A walk through minibinder design against Cenarchaeum UreE

How does a small protein grip a surface that mixes greasy side chains with acidic and polar ones? Burying hydrocarbon is favourable, but a polar group that loses its water needs a new partner. This is the problem posed by our site on the UreE urease accessory N-terminal domain-containing protein from an unclassified Cenarchaeum. The structures described here, and every verdict on whether binding rises, falls or holds, come from computation rather than measurement.

The target sequence is: MYDVIRLDTILDDTTNTKNLDVISLDRVQMQKSRIRHQSKKGYDMGIDLPVGMTLYNGIILQGDGHIVTIQQMPELVCVIQMPRNVAPSTLVLLGHILGNLHRPIDIQNNQILLPIQDVSEEATFRRILNRLDIDDIAVEMRVFVPHNNANVSGHA

The starting binder, 67 residues long, is: MEILREEEFPKLNIRVKVYREGDRIYFVMENPGGEEKPAREIAADDPELEKYIERFFELARKAAERQ

Computed backbone of the complex, before any changes:
């Protein structure tokens, strides 16, 4: 008999989350519908989502008398602020360069965001973008969710 | 394996580590389940190594402050 707690029910966001147990997952794990993971309180848990449901940061799950919230781990993210007067040709070239990296991107509010794998890449991206006259670049540790239309399925 | 720096960030529910294994330095974030994420490596003889270590923990501290 497994000593694994099964979480198979999604609760709505009006549930009181104060003092709830937590399962922290990275972005790749958040894409899985079935995953086994230890909770912050030390319980061995199995997430088993209903068909058609996906995990997201802050989702609340229930099962076997337990309620947990799922927290997505932060990661290193490069935040590129596009200049107001950027030429269309510069945008095309930038998109081509970023596309060759085969990394997910998010696009919002005149910003392009992408995960970087280590801190040394900050300088690399600054050099690349400075050649395009883009110098407003920051690195943050934050939760990253890819843009829906930029997500390339089948890559792992 | 030699741990060079390690710090808990309770507000982020992670432990941040930098460790050496052979001629490579690994920058890692761990969750409470103890699962080690795939790590990107930097050469141990990189002249910018100490700067990268300080930057990594600076970014973690800033993220924790935003919580």
């Amino acid at each position: 008999m497994y000593d694994v707690i099964r979480l198979d029910t999604i609760l709505d966001d009006t549930t009181n989350t104060k003092n709830l147990d937590v399962i922290s997952l990275d972005r790749v794990q958040m894409q899985k519908s079935r995953i086994r993971h230890q909770s912050k309180k030390g319980y061995d848990m199995g997430i088993d989502l209903p068909v058609g449901m996906t995990l997201y940061n802050g989702i609340i799950l229930q099962g076997d008398g337990h309620i947990v919230t799922i927290q997505q781990m932060p990661e290193l993210v490069c935040v590129i602020q596009m200049p107001r007067n950027v030429a269309p040709s510069t945008l095309v070239l930038l998109g081509h360069i970023l596309g060759n990296l085969h990394r997910p991107i998010d696009i919002q509010n005149n910003q392009i965001l992408l995960p970087i794998q280590d801190v040394s890449e900050e300088a690399t991206f600054r050099r690349i973008l400075n050649r395009l006259d883009i110098d407003d670049i920051a690195v943050e540790m934050r939760v990253f969710v890819p843009h829906n239309n930029a997500n390339v399925s089948g890559h792992a | 394996m030699e741990i060079l720096r390690e710090e808990e960030f309770p507000k982020l529910n992670i432990r941040v580590k930098v460790y050496r294994e052979g001629d490579r330095i690994y920058f890692v974030m761990e969750n409470p389940g103890g699962e080690e994420k795939p790590a990107r490596e930097i050469a141990a003889d990189d002249p910018e190594l100490e700067k990268y270590i300080e930057r990594f923990f600076e970014l973690a501290r800033k993220a924790a402050e935003r919580q």

The binder presents a sheet and a helix. Its strands and loops meet target Ser24, Met73 and Pro74, while its helix lies against target Leu76, Val119, Val139 and Met141, with the acidic Asp118 and Glu122 nearby. Each step mutates the baseline, meaning the best design so far, and is compared with it.

Step 1. Carrying Glu35→Asn, the binder forms an interaction with the target that is predicted to match the baseline's. On the binder's fourth strand, Glu35 only grazes target His37, whereas the shorter, neutral Asn packs against it. The closer contact brings no evident benefit, and the baseline keeps Glu35.

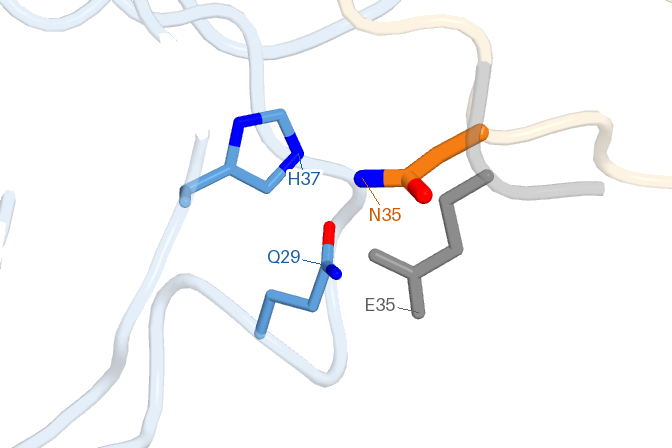
Glu35→Asn beside target Gln29 and His37, with the old side chain in gray, the new one in orange and target residues in blue, as in all the close-ups. In every panel, a dashed line is a polar contact in that particular model; the text follows the consensus of the predictions, so the two can differ.

Step 2. Under Asn31→Asp, interaction with the target is expected to be essentially unaffected. Asn31, on the third strand, hydrogen-bonds to the backbone of target Ser24 and packs against Ser24 and Met73. Asp keeps the Met73 contact but bonds to target His37 instead, and binder Asn13 also loses its bond to Ser24. The new polar partner may offset those losses. Asn31 stays.

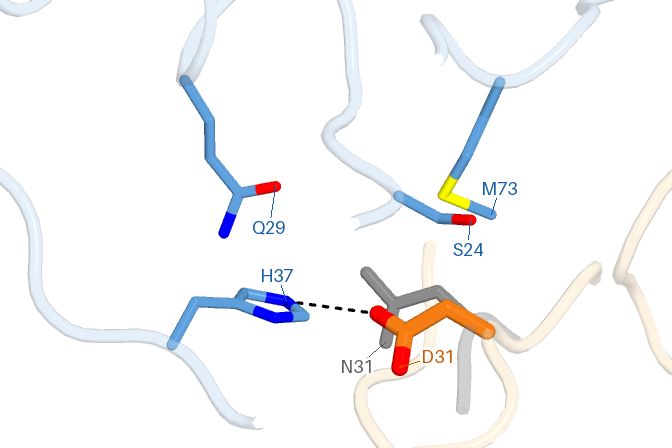
Asn31→Asp with target Ser24, Gln29, His37 and Met73.

Step 3. Predicted binding after Lys11→Glu/Val16→Leu is improved. The direct contacts hardly explain why: the loop residue Lys11 brushes target Gln71 and Glu11 has no lasting partner, while on the second strand Leu16 just reaches target Met141, with which Val made no steady contact. Elsewhere, binder Leu12 gains packing on target Pro74 and binder Met29 on target Met73, as binder Asn13 lets go of target Ser24 and Lys40. The sheet may be settling differently, but neither mutation can be credited alone. Both enter the baseline.

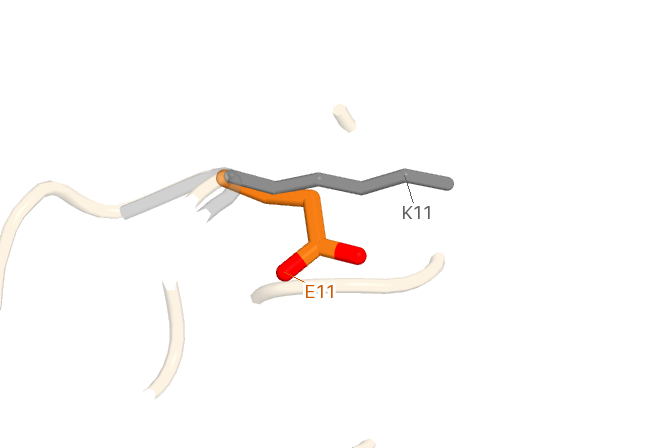
Lys11→Glu, with no target residue near enough to be drawn.

Step 4. If Met29→Gln is introduced, binding is predicted to weaken. Binder Met29 extends from the third strand to pack against target Met73, Pro74 and Met141. Gln retains Met73 and hydrogen-bonds to the Pro74 backbone, but gives up the packing on Pro74 and Met141. The two side chains are similar in length, so the likely lesson is that a hydrogen bond does not repay lost nonpolar contact in this greasy spot. Met29 is retained.

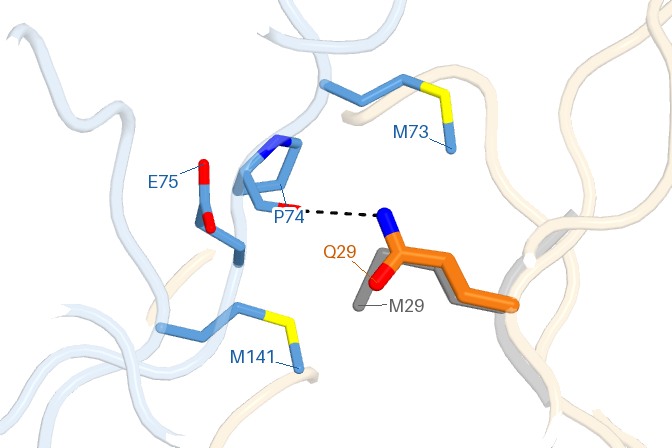
Binder Met29→Gln among target Met73, Pro74, Glu75 and Met141.

Step 5. In the Phe56→His variant, computed recognition of the target is about equal to the baseline's. From the binder's helix, Phe56 packs on target Val119 and Met141; His holds both and adds target Leu76. Farther off, binder Glu35 gains hydrogen bonds to target Gln29 and His37, and binder Pro32 takes over from Asn31 in packing on target Ser24. A flat ring seems able to serve here even when it is more polar. The baseline is unchanged.

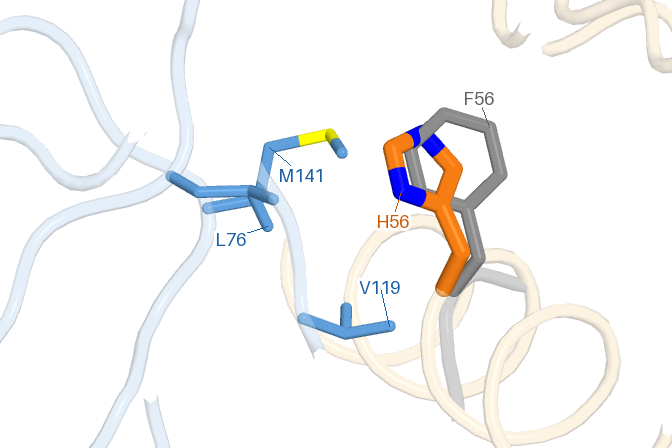
Phe56→His with target Leu76, Val119 and Met141.

Step 6. If Tyr52→Asn is made, predicted binding is likely to be comparable. Tyr52, also on the helix, lies across target Val119 and Ser120, and the smaller Asn touches only Val119. Meanwhile binder Pro32, Glu35 and Lys37 pick up contacts with target Ser24, Gln29 and Met73, respectively. The large ring appears dispensable, though those gains could mask a cost. Asn is not adopted.

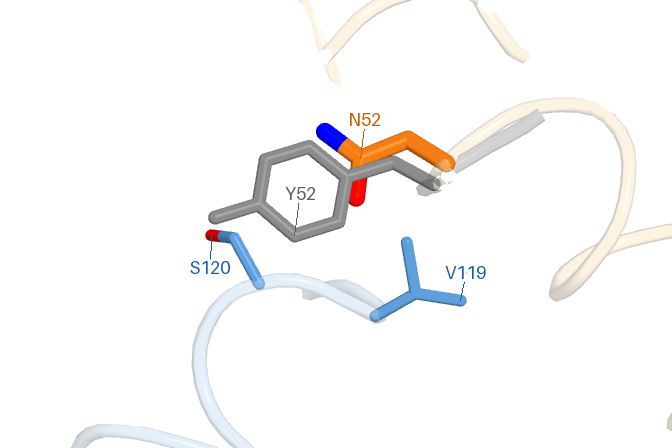
Tyr52→Asn next to target Val119 and Ser120.

Step 7. Carrying Arg66→Val, the binder is modelled to hold the target about as firmly as the baseline does. Arg66, at the end of the helix, hydrogen-bonds to the backbone of target Met141. Val makes no steady contact, while binder Lys37 gains packing on target Met73. A hydrogen bond at the rim competes with water, which may explain why losing it costs so little. Arg66 remains.

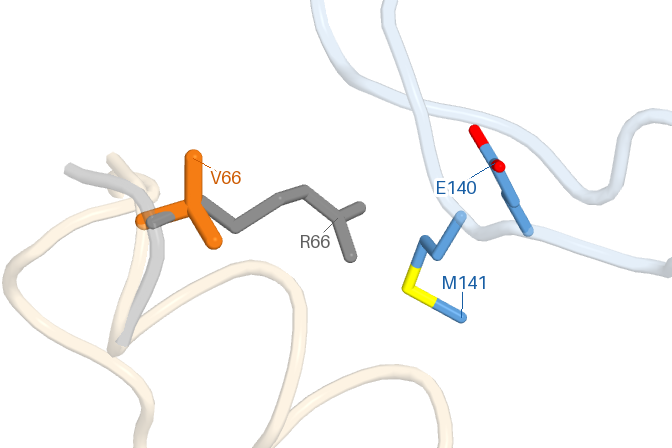
Arg66→Val near target Glu140 and Met141.

Step 8. Under Gly34→Asn/Phe56→Val, interaction with the target is predicted to be disfavoured. On the fourth strand, Asn34 packs on target His37, which Gly scarcely touches. On the helix, Val56 keeps target Val119 but loses Met141. Binder Asn31 also loses its bond to the target Ser24 backbone, and binder Glu36 comes close to the like-charged target Asp26. Since His is tolerated at position 56, Val may simply be too short, but replacing the flexible Gly could also be responsible. Neither mutation is kept.

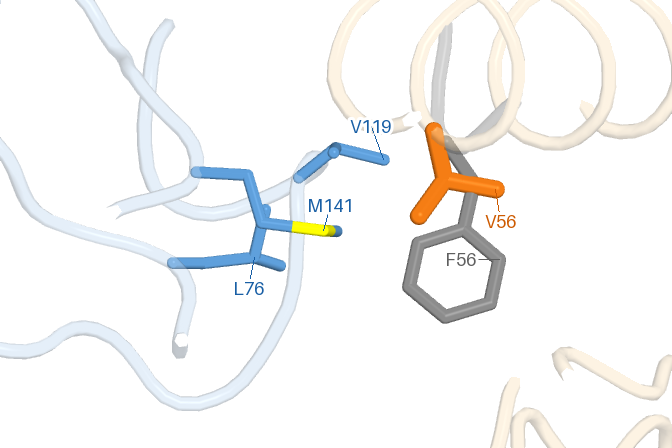
Phe56→Val with target Leu76, Val119 and Met141.

Step 9. With Lys37→His/Ile42→Lys/Tyr52→Asp, the prediction is improved binding. Two fourth-strand positions without steady contacts now acquire them. Binder His37 hydrogen-bonds to target Asp26 and packs on Asp26 and Met73, and Lys42 forms a salt bridge with target Asp118. Asp52 keeps target Val119 but loses Ser120 and sits near the like charge of Asp118. Binder Glu35 also gains a bond to target His37, while binder Leu12 and Asn31 lose some packing. Pairing the target's acids plausibly outweighs the repulsion, although no mutation is tested alone. All three join the baseline.

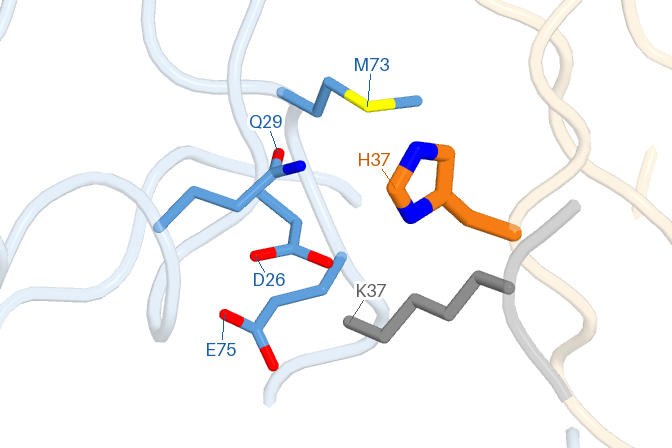
Binder Lys37→His with target Asp26, Gln29, Met73 and Glu75.

Step 10. If Asn31→Val/Glu35→Ile/Ala60→Gln is introduced, binding is expected to weaken greatly. The variant has no reliable modelled position on the target, so we can reason only from the baseline. There, binder Asn31 bonds to the target Ser24 backbone and binder Glu35 to target His37, which Val and Ile side chains cannot do. Ala60, on the helix, packs against target Met141, where Gln may not fit. Any of these could contribute, and all are discarded.

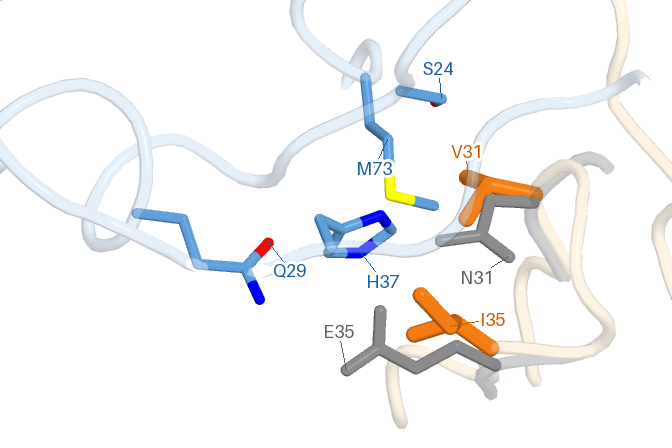
Asn31→Val/Glu35→Ile laid onto the earlier design's pose, with target Ser24, Gln29, His37 and Met73.

Step 11. In the Leu59→Glu variant, predicted recognition is far poorer than in the baseline. Leu59 packs from the helix onto target Val139, whereas Glu only skims target Leu76, Val139, Glu140 and Met141. Binder Met29 also loses contact with target Met73, and binder Arg55 with target Val119. A carboxylate is probably costly among these mostly nonpolar neighbours, and the only charged one is itself an acid. Leu59 stays.

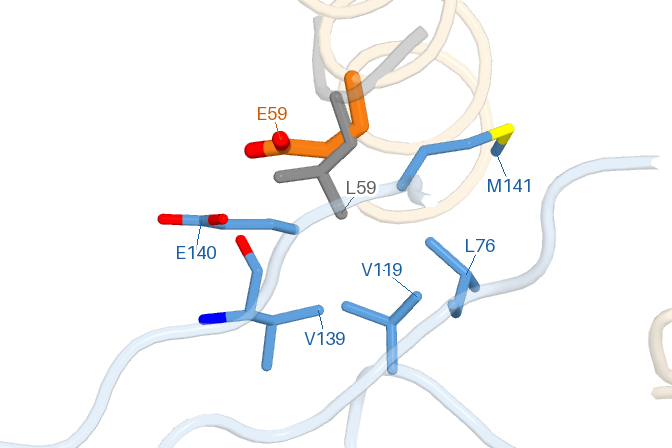
Leu59→Glu among target Leu76, Val119, Val139, Glu140 and Met141.

Step 12. If Arg66→Ile is made, binding is expected to be much the same. Like Val before it, Ile gives up the hydrogen bond to the target Met141 backbone and finds no stable replacement. This strengthens the inference that the bond contributes little. The baseline stands.

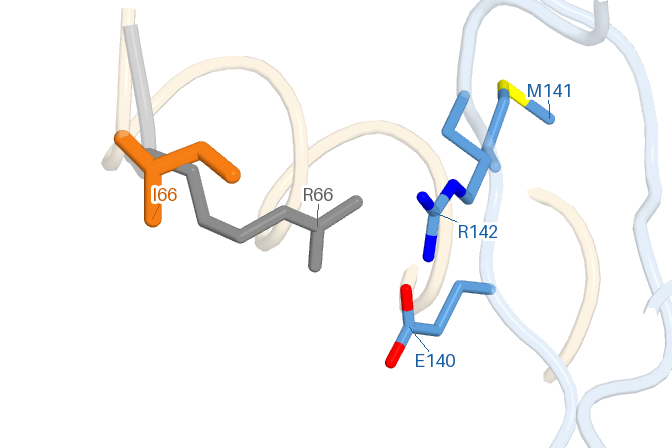
Arg66→Ile near target Glu140, Met141 and Arg142.

Step 13. Carrying Ala60→His/Arg66→Glu, the binder forms an interaction predicted to be far weaker than the baseline's. No trustworthy arrangement of the complex emerges. Losing Arg66 is tolerated in steps 7 and 12, so suspicion falls on crowding target Met141 with a ring in place of Ala60, a position also enlarged in step 10. However, Glu66 brings a negative charge near target Glu140, and the two effects cannot be separated. Both mutations are dropped.

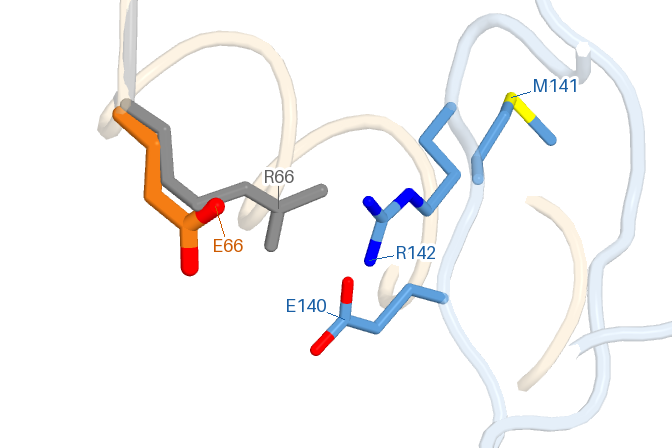
Arg66→Glu laid onto the earlier design's pose, with target Glu140, Met141 and Arg142.

Step 14. Under Arg40→Phe, the modelled interaction with the target is favoured. Binder Arg40, on the fourth strand, hydrogen-bonds to target Gln117 and packs on Asp118. Phe forfeits the bond, keeps Asp118 and adds packing on target Leu76 and Val119, although binder Met29 loses target Met73. Here a single mutation is responsible, probably because the ring covers hydrophobic surface that Arg leaves unused. Phe40 goes into the baseline.

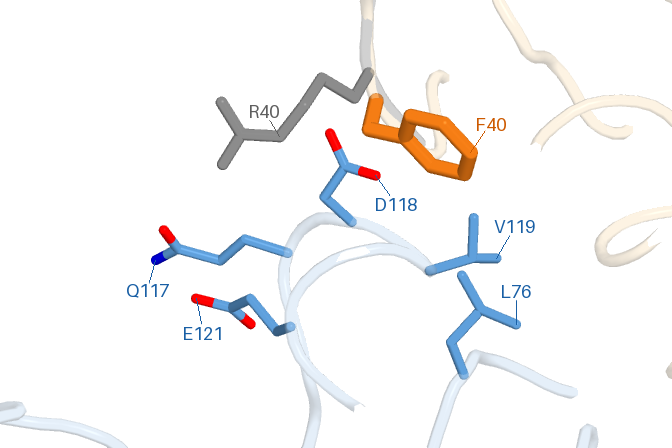
Binder Arg40→Phe with target Leu76, Gln117, Asp118, Val119 and Glu121.

Step 15. Computed binding after Leu12→His/Asn13→Lys is sharply reduced. The loop residue Leu12 lightly touches target Gln71 and Pro74, and His makes no steady contact. Asn13, on the second strand, now hydrogen-bonds to target Lys40 and Gln71; Lys loses these bonds and merely brushes Gln71, perhaps repelled by target Lys40. Binder Ile14 gains packing on target Met73, but binder Asn31 loses its bonds to target Ser24 and His37, and binder Pro32 leaves Ser24. The whole polar edge seems to loosen, and the pair is not kept.

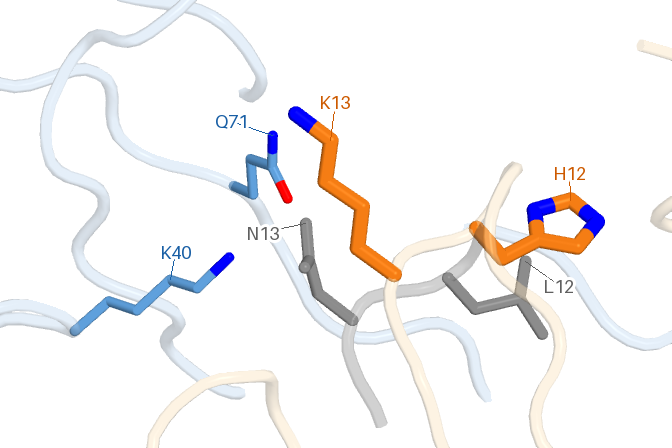
Asn13→Lys/Leu12→His with target Lys40 and Gln71.

Step 16. If Glu35→Thr/Arg55→Val is introduced, predicted binding weakens. Binder Glu35 hydrogen-bonds to target Gln29 and His37, while the shorter Thr hardly reaches His37. On the helix, Val55 preserves packing on target Val119 but cannot make Arg's salt bridge with target Glu122. Binder Pro32 also loses target Ser24. Either polar loss might explain the result; step 1 tolerates a change at position 35, but before those bonds have formed. The baseline is retained.

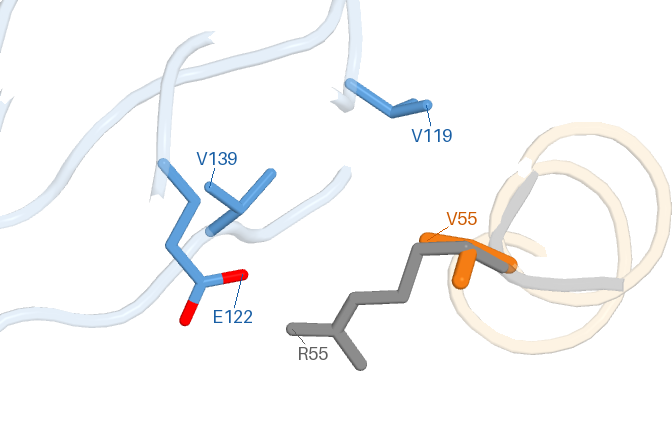
Arg55→Val with target Val119, Glu122 and Val139.

The best design overall comes from step 14 and carries Lys11→Glu/Val16→Leu/Lys37→His/Arg40→Phe/Ile42→Lys/Tyr52→Asp. It is predicted to bind far better than the starting design, through a confidently modelled interface.

Its sequence is: MEILREEEFPELNIRLKVYREGDRIYFVMENPGGEEHPAFEKAADDPELEKDIERFFELARKAAERQ

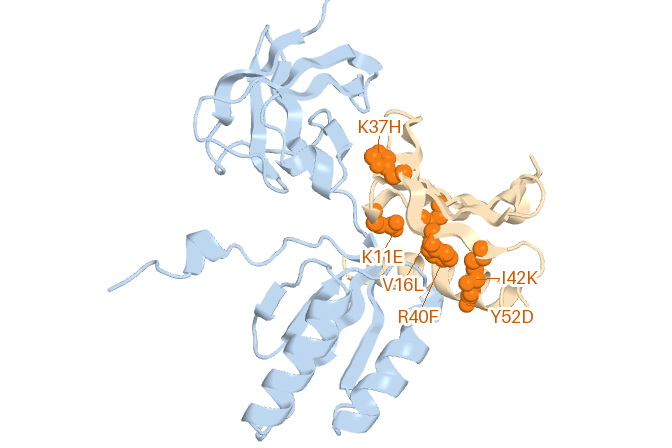
The final complex, with the target in pale blue, the binder in pale orange and side chains that differ from the start as orange spheres.

What does this target want? The predictions favour nonpolar cover over target Pro74, Leu76, Val119, Val139 and Met141, with the clearest evidence for binder Met29, Phe40 and Leu59. They also suggest a ring at binder position 56 and a small residue at 60, though the evidence against alternatives comes from combined mutations.

Around that core, the predictions favour matched polar partners, again judged largely in combination. Binder Asn13 pairs with target Lys40 and Gln71, binder Asn31 and Glu35 with the target's Ser24, Gln29 and His37 region, and binder His37, Lys42 and Arg55 with target Asp26, Asp118 and Glu122, respectively. Binder positions 52 and 66 appear more forgiving. The changes to avoid are an amide at 29 and an acid at 59 and, less certainly, added bulk at 60 or the removal of several rim hydrogen bonds and salt bridges at once.